Engineer: This site on a profilin-5-like protein from Centruroides mixes exposed hydrophobic side chains with charged and amide groups, so a binder has to cover greasy surface without leaving polar groups stranded. Our binder is a nanobody.

Target sequence: MSWSQYVTRLTNIPVGQGKCIFAAFHNLSDGKCFAQEPSRSPNVSPEEIKCIKRGFNSPGILFTSGVTLKGLRFVYLTSIDNTILARKRNLGCVIIKCPKLHAVLIGIYSCNETVNNVFKQMAEIVESCNYPSI

Starting nanobody: EVQLQESGGGLVQAGGSLRLSCAASGRTSSILNVGWFRQAPGKEREFVAEIFWRNGSPYYADSVKGRFTISRDNAKNTVYLQMNSLKPEDTAVYYCAAGNLKTFSLDYWGQGTQVTVSS

Computed backbone of the complex, before any changes:
Amino acid sequence: MSWSQYVTRLTNIPVGQGKCIFAAFHNLSDGKCFAQEPSRSPNVSPEEIKCIKRGFNSPGILFTSGVTLKGLRFVYLTSIDNTILARKRNLGCVIIKCPKLHAVLIGIYSCNETVNNVFKQMAEIVESCNYPSI
Amino acid sequence: EVQLQESGGGLVQAGGSLRLSCAASGRTSSILNVGWFRQAPGKEREFVAEIFWRNGSPYYADSVKGRFTISRDNAKNTVYLQMNSLKPEDTAVYYCAAGNLKTFSLDYWGQGTQVTVSS
């Protein structure tokens, strides 16, 4: 399954079941996107990914800086291990580090979704990426 | 584990108010968030509002913004849903659910409380 197919799947989930309105994979080394949906939406910038990378290492800084995606500042909520959660008015985001890919998966969701369902859908994709079908 | 108990449901006229409570017990330090969901007869369960356990950050579905307020009493481990300007379409069984901090899954559910809004 291509990276593009993974992000397309997240945006095609039925509303209420964990649908993302935006999903993207970024390389952690250079911060560049290698798959996103919608493909014509603005990218999360490499500088924004650099800040996310620092946030995984030192979550406390996110309480003051927030999490910025596509120029939108989300208020930091919490993180554990490989996952950062943040919120902005009508939107939320889930950011999951994919250690074996040296990448992150970013999902942005609307107020009609729960973070819990969004995380579940994204975590299934991260697991598929780390442990391809055996 | 975590146990949740809803209360505060009932019958109210349109335009009225109710306050629902969701009391959490057990390993409450393992809670990520608490959400309210509702299910009307013949409809799928829908998200209403949530609050994050640690920082009290609230989040609302579009259909209830400006009318409902979710809050938490840290001392009582209880989450409240203040429902104002109630409409007949708010009639449903309301459930509270708690997300597990480790899995992020909505592992814990209350049994539900009926809210009926008469016209």

How do the two meet?

Analyst: Every structure and binding effect here is computed, and none of these nanobodies has been made or assayed. Numbering runs sequentially along each chain, with no antibody scheme. In the binder's CDR3, F104 rests against target I80, T83, L85 and F119, and its backbone hydrogen-bonds to target N116, which binder N33 and L106 also contact. In CDR2, E50 forms a salt bridge with target R87, F52 covers target L77, L85 and V115, and Y59 lies along target R87 and nearby loops. Framework F37 and F47 meet target T114.

Engineer: Does binding rise after the binder edit E50M?

Analyst: No, it is predicted to fall. Methionine has about the reach of glutamate but no charge to pair with target R87. The variant has no reliable pose, so blaming the lost salt bridge is an inference. E50 stays.

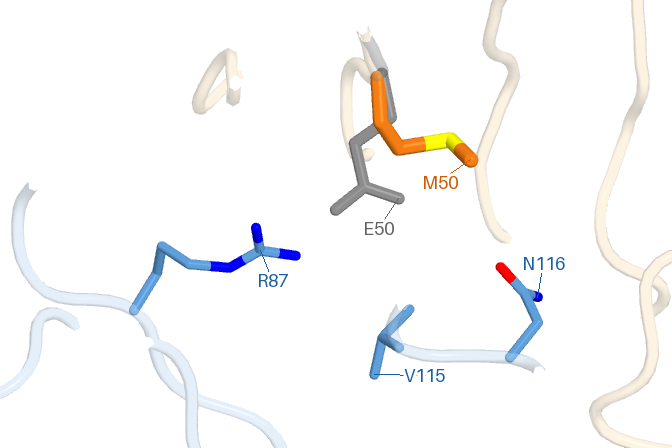
E50M is overlaid on the earlier pose near target R87, V115 and N116, with the old side chain gray, the new one orange and target residues blue. Here and below, any dashes link polar atoms that lie close in one sampled model; the text follows the consensus of the predictions, so the two can differ.

Engineer: If E50Y were made instead, would binding suffer?

Analyst: Yes, predicted binding suffers, and the nanobody cannot be placed with confidence. Tyrosine can hydrogen-bond or stack with arginine, but that apparently does not replace a negative charge opposite target R87. The starting nanobody remains the best design so far.

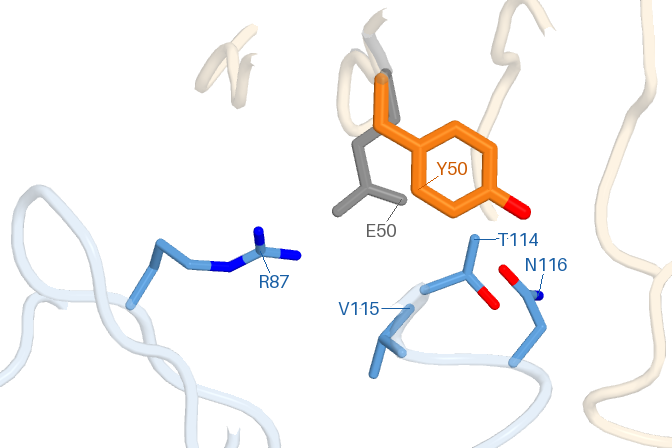
E50Y is overlaid on the earlier pose beside target R87, T114, V115 and N116.

Engineer: What would you expect from F104I in CDR3?

Analyst: Expect much stronger binding. Isoleucine keeps the contacts with target I80, T83 and F119 and the backbone bond to N116. It gives up target L85, while binder Y59 lets go of target N90 and L91. Those losses do not explain the gain, though a compact, branched side chain may fit this hydrophobic patch more comfortably than a ring. F104I is carried forward.

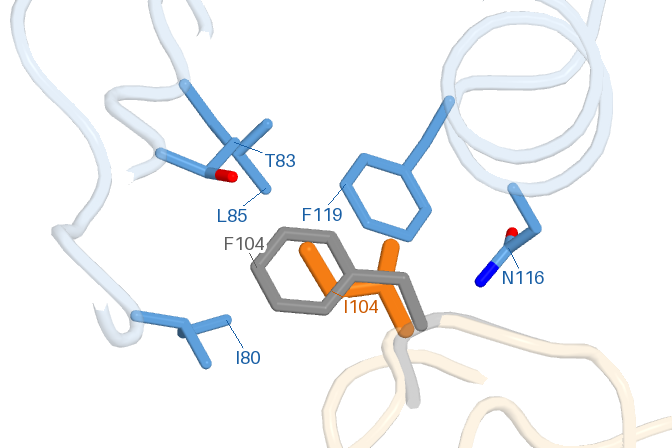
F104I is shown among target I80, T83, L85, N116 and F119.

Engineer: Is N55D together with S105P favourable or unfavourable?

Analyst: Strongly unfavourable in the prediction, so both are dropped. Beforehand, N55 in CDR2 only grazes target L77, and S105 in CDR3 only grazes target N116; afterwards there is no dependable pose. Proline might distort the backbone next to binder I104, or the new charge might be costly, but this step cannot separate the two.

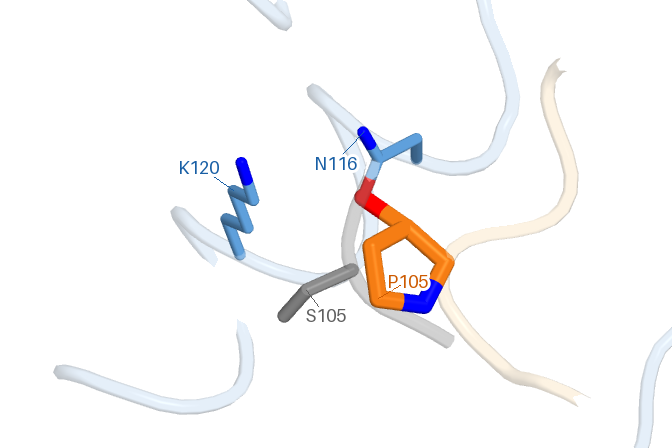
S105P is shown near target N116 and K120.

Engineer: How does F52D alter the interaction?

Analyst: The modelled interaction is greatly diminished. In the best design so far, this CDR2 ring covers target L77 and V115. Aspartate instead forms a salt bridge with target R89, with the nanobody in a different pose. The new charge pair seems a poor exchange for hydrophobic cover, and F52 stays.

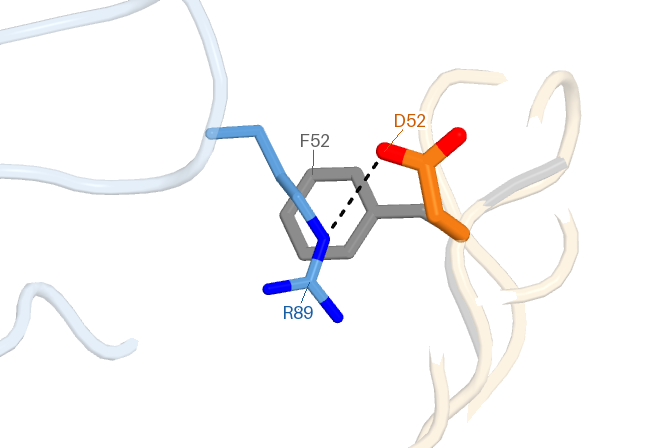
F52D is shown with target R89, the old binder overlaid on the new pose.

Engineer: Does binding rise with E50W?

Analyst: No, computed binding falls sharply, and no trustworthy pose emerges. Tryptophan removes the charge that pairs with target R87 and adds considerable bulk. Methionine, tyrosine and tryptophan all lack the carboxylate, which is the likeliest common cause. E50 is kept.

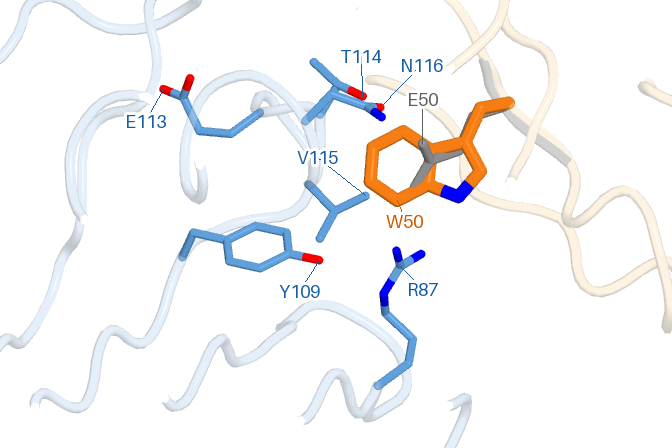
E50W is overlaid on the earlier pose among target R87, Y109, E113, T114, V115 and N116.

Engineer: Would binding suffer with L106M in CDR3?

Analyst: No, it is predicted to improve. Methionine lies against target N116 as leucine does, and binder I104 regains contact with target L85. An unbranched, flexible chain may let the loop settle more snugly. The best design so far now carries F104I and L106M.

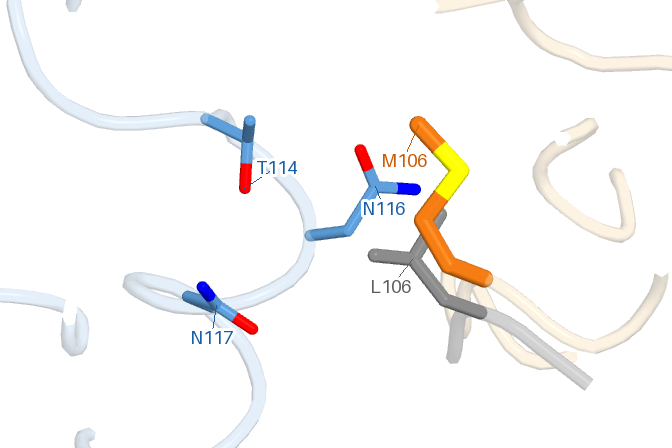
L106M is shown beside target T114, N116 and N117.

Engineer: What should I expect from I104S?

Analyst: Expect far weaker binding. Isoleucine spans target I80, T83, L85 and F119, whereas the serine variant has no convincing placement. Serine could still offer the backbone bond to target N116, but its side chain is probably too small and polar for this patch. I104 stays.

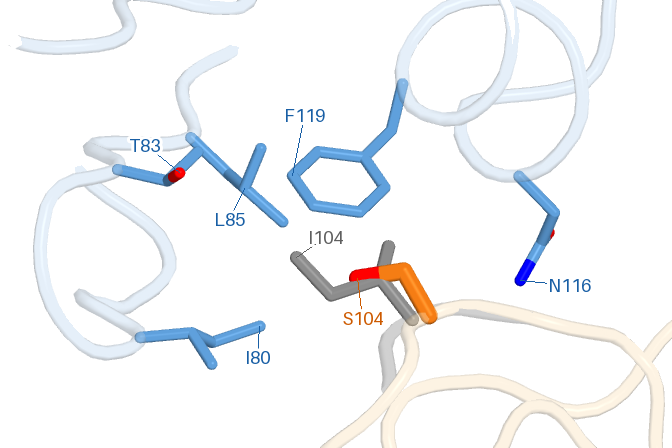
I104S is shown with target I80, T83, L85, N116 and F119.

Engineer: Is L32G, in CDR1, favourable or unfavourable?

Analyst: Very unfavourable for predicted binding. Binder L32 touches target L85, at the same hydrophobic patch, and with glycine the pose becomes uncertain. Removing the side chain may both uncover that surface and loosen CDR1, since glycine allows the backbone more freedom. L32 is retained.

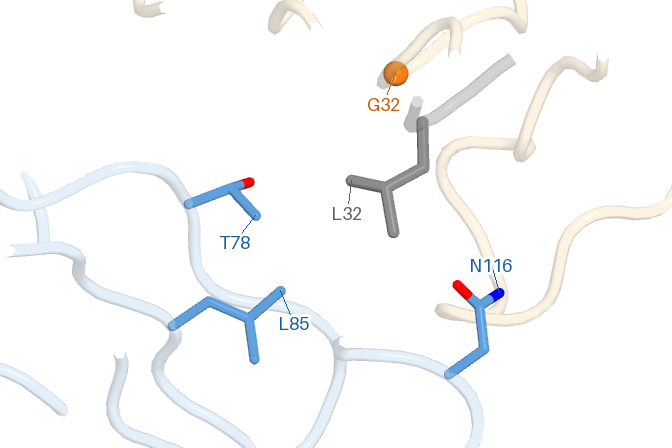
L32G is shown near target T78, L85 and N116.

Engineer: How do K102N and I104L, together in CDR3, alter the interaction?

Analyst: The predicted interaction is diminished. Binder position 102 only brushes target I80 with either residue. Leucine at 104 keeps target I80, T83 and F119 and the backbone bond to N116, but loses L85. Its different branching may fit less well, although neither edit is isolated here. Neither is kept.

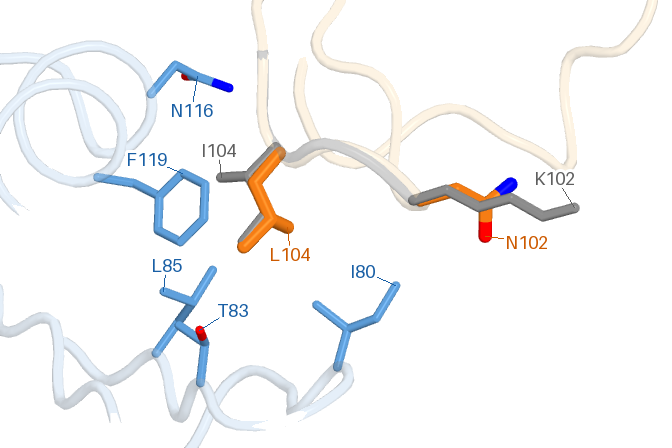
I104L and K102N are shown with target I80, T83, L85, N116 and F119.

Engineer: Does binding rise after M106Y?

Analyst: No, it falls steeply in the prediction. Where methionine simply rests against target N116, tyrosine adds a hydrogen bond to it and reaches target T114. Binder Y59 also picks up target N90, Y109 and the S110 backbone. These contacts do not account for the result, and they show that a busier interface need not be a better one. M106 stays.

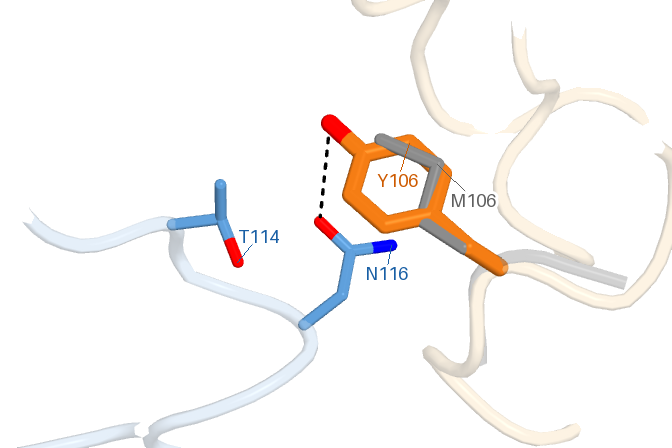
M106Y is shown beside target T114 and N116.

Engineer: If Y59F were made in CDR2, would binding suffer?

Analyst: No, it is expected to hold about steady. In the best design so far, Y59 leans only on target R87. Phenylalanine keeps that contact and adds target N90, L91, Y109 and C111, while the backbone of binder S57 hydrogen-bonds to R87. The hydroxyl looks dispensable, but with no clear gain Y59 remains.

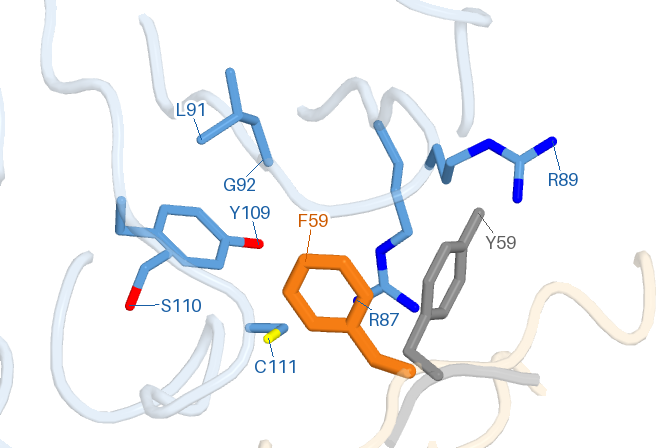
Y59F is shown among target R87, R89, L91, Y109 and C111.

Engineer: What would you expect with I104H?

Analyst: Expect much weaker binding. The isoleucine contacts with target I80, T83, L85 and F119 give way to an unresolved pose. Histidine has ample size, so its polar ring is probably a poor match for this mostly nonpolar surface. The edit is set aside.

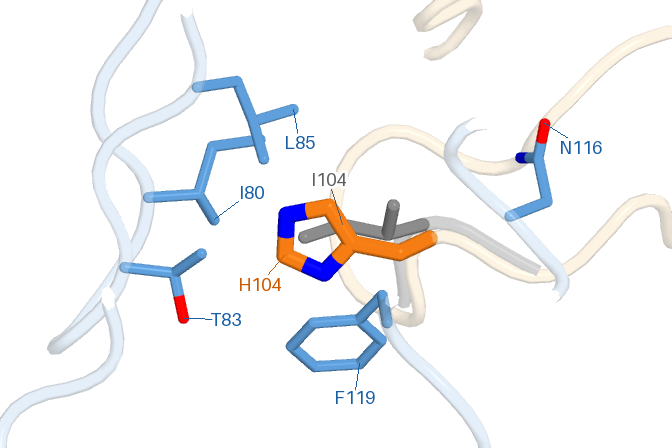
I104H is shown against target I80, T83, L85, N116 and F119.

Engineer: Is combining Y59F with I104F favourable or unfavourable?

Analyst: Unfavourable, as modelled. Binder F59 extends from target R87 to N90, L91, Y109, S110 and C111, and binder F104 touches the same residues as isoleucine. Since Y59F alone is about neutral and F104I helps in an earlier step, the restored ring at 104 is the likelier cause, perhaps through its shape. Both edits are dropped.

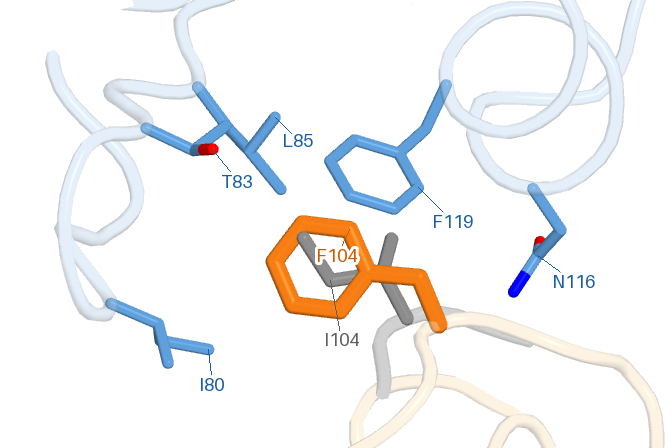
I104F is shown with target I80, T83, L85, N116 and F119.

Engineer: How does L101F in CDR3 alter the interaction?

Analyst: It leaves the predicted interaction essentially unaltered. Leucine skims target I80, and phenylalanine sits more fully against it. Extra hydrophobic bulk here seems to buy little, so L101 stays.

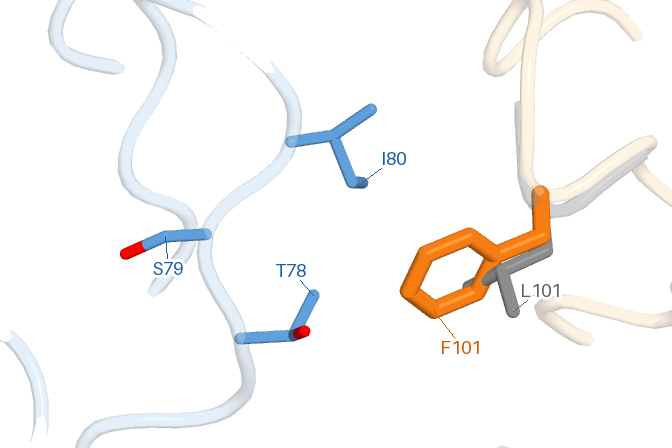
L101F is shown near target T78, S79 and I80.

Engineer: Does binding rise after I104E?

Analyst: No, it is predicted to fall heavily, and no pose is well supported. Glutamate would put a charge where isoleucine covers target I80, T83, L85 and F119. Stripping water from a carboxylate is costly, and those residues offer no countercharge, which plausibly explains the loss. I104 is kept.

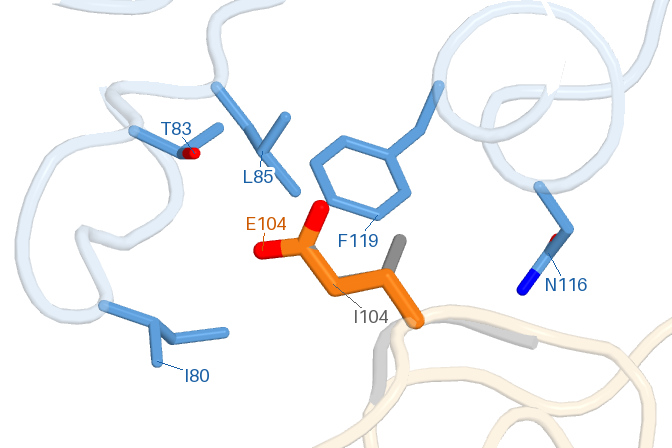
I104E is shown among target I80, T83, L85, N116 and F119.

Engineer: If P58A and S105R were made together, would binding suffer?

Analyst: No, computed binding improves. Binder position 58, in CDR2, has no lasting target contact as either proline or alanine. In CDR3, S105 hardly reaches target N116, whereas arginine lies against target K120. Both are positive, so any benefit there presumably comes from their long aliphatic stems. Alanine might also relax CDR2, so neither edit can take sole credit. Both are carried forward.

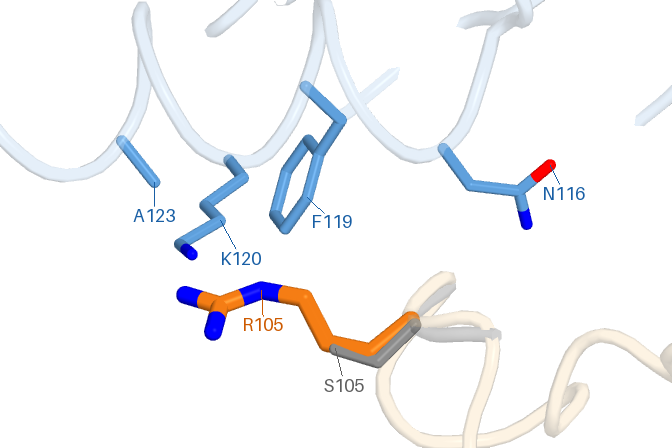
S105R is shown with target N116, F119, K120 and A123.

Engineer: Which design is best overall?

Analyst: The one carrying P58A, F104I, S105R and L106M. It is predicted to bind far better than the start, with a confidently modelled interface.

Final nanobody: EVQLQESGGGLVQAGGSLRLSCAASGRTSSILNVGWFRQAPGKEREFVAEIFWRNGSAYYADSVKGRFTISRDNAKNTVYLQMNSLKPEDTAVYYCAAGNLKTIRMDYWGQGTQVTVSS

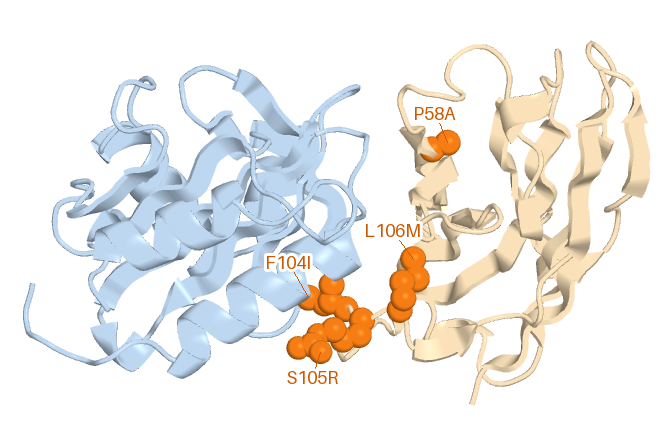
The whole final complex is shown with the target pale blue, the binder pale orange and the side chains that differ from the start as orange spheres.

Engineer: What does this target want from a binder?

Analyst: The predictions favour a compact hydrophobic side chain at binder position 104, with isoleucine the best of those tried, covering target I80, T83 and F119 while its backbone bonds to N116. They also favour glutamate at binder position 50 opposite target R87, and hydrophobic cover from binder F52 over target L77 and V115 and from binder L32 near target L85. Beside target N116, flexible methionine at 106 is preferred to leucine or tyrosine. Binder R105, reaching target K120, is supported only in combination with A58. Phenylalanine is tolerated at binder positions 59 and 101 without clear gain.

The predictions argue against polar or charged side chains at binder position 104, large neutral ones at 50, aspartate at 52, glycine at 32, and the N55D and S105P pair. Matching shape and chemistry to each part of this site appears to matter more than adding contacts.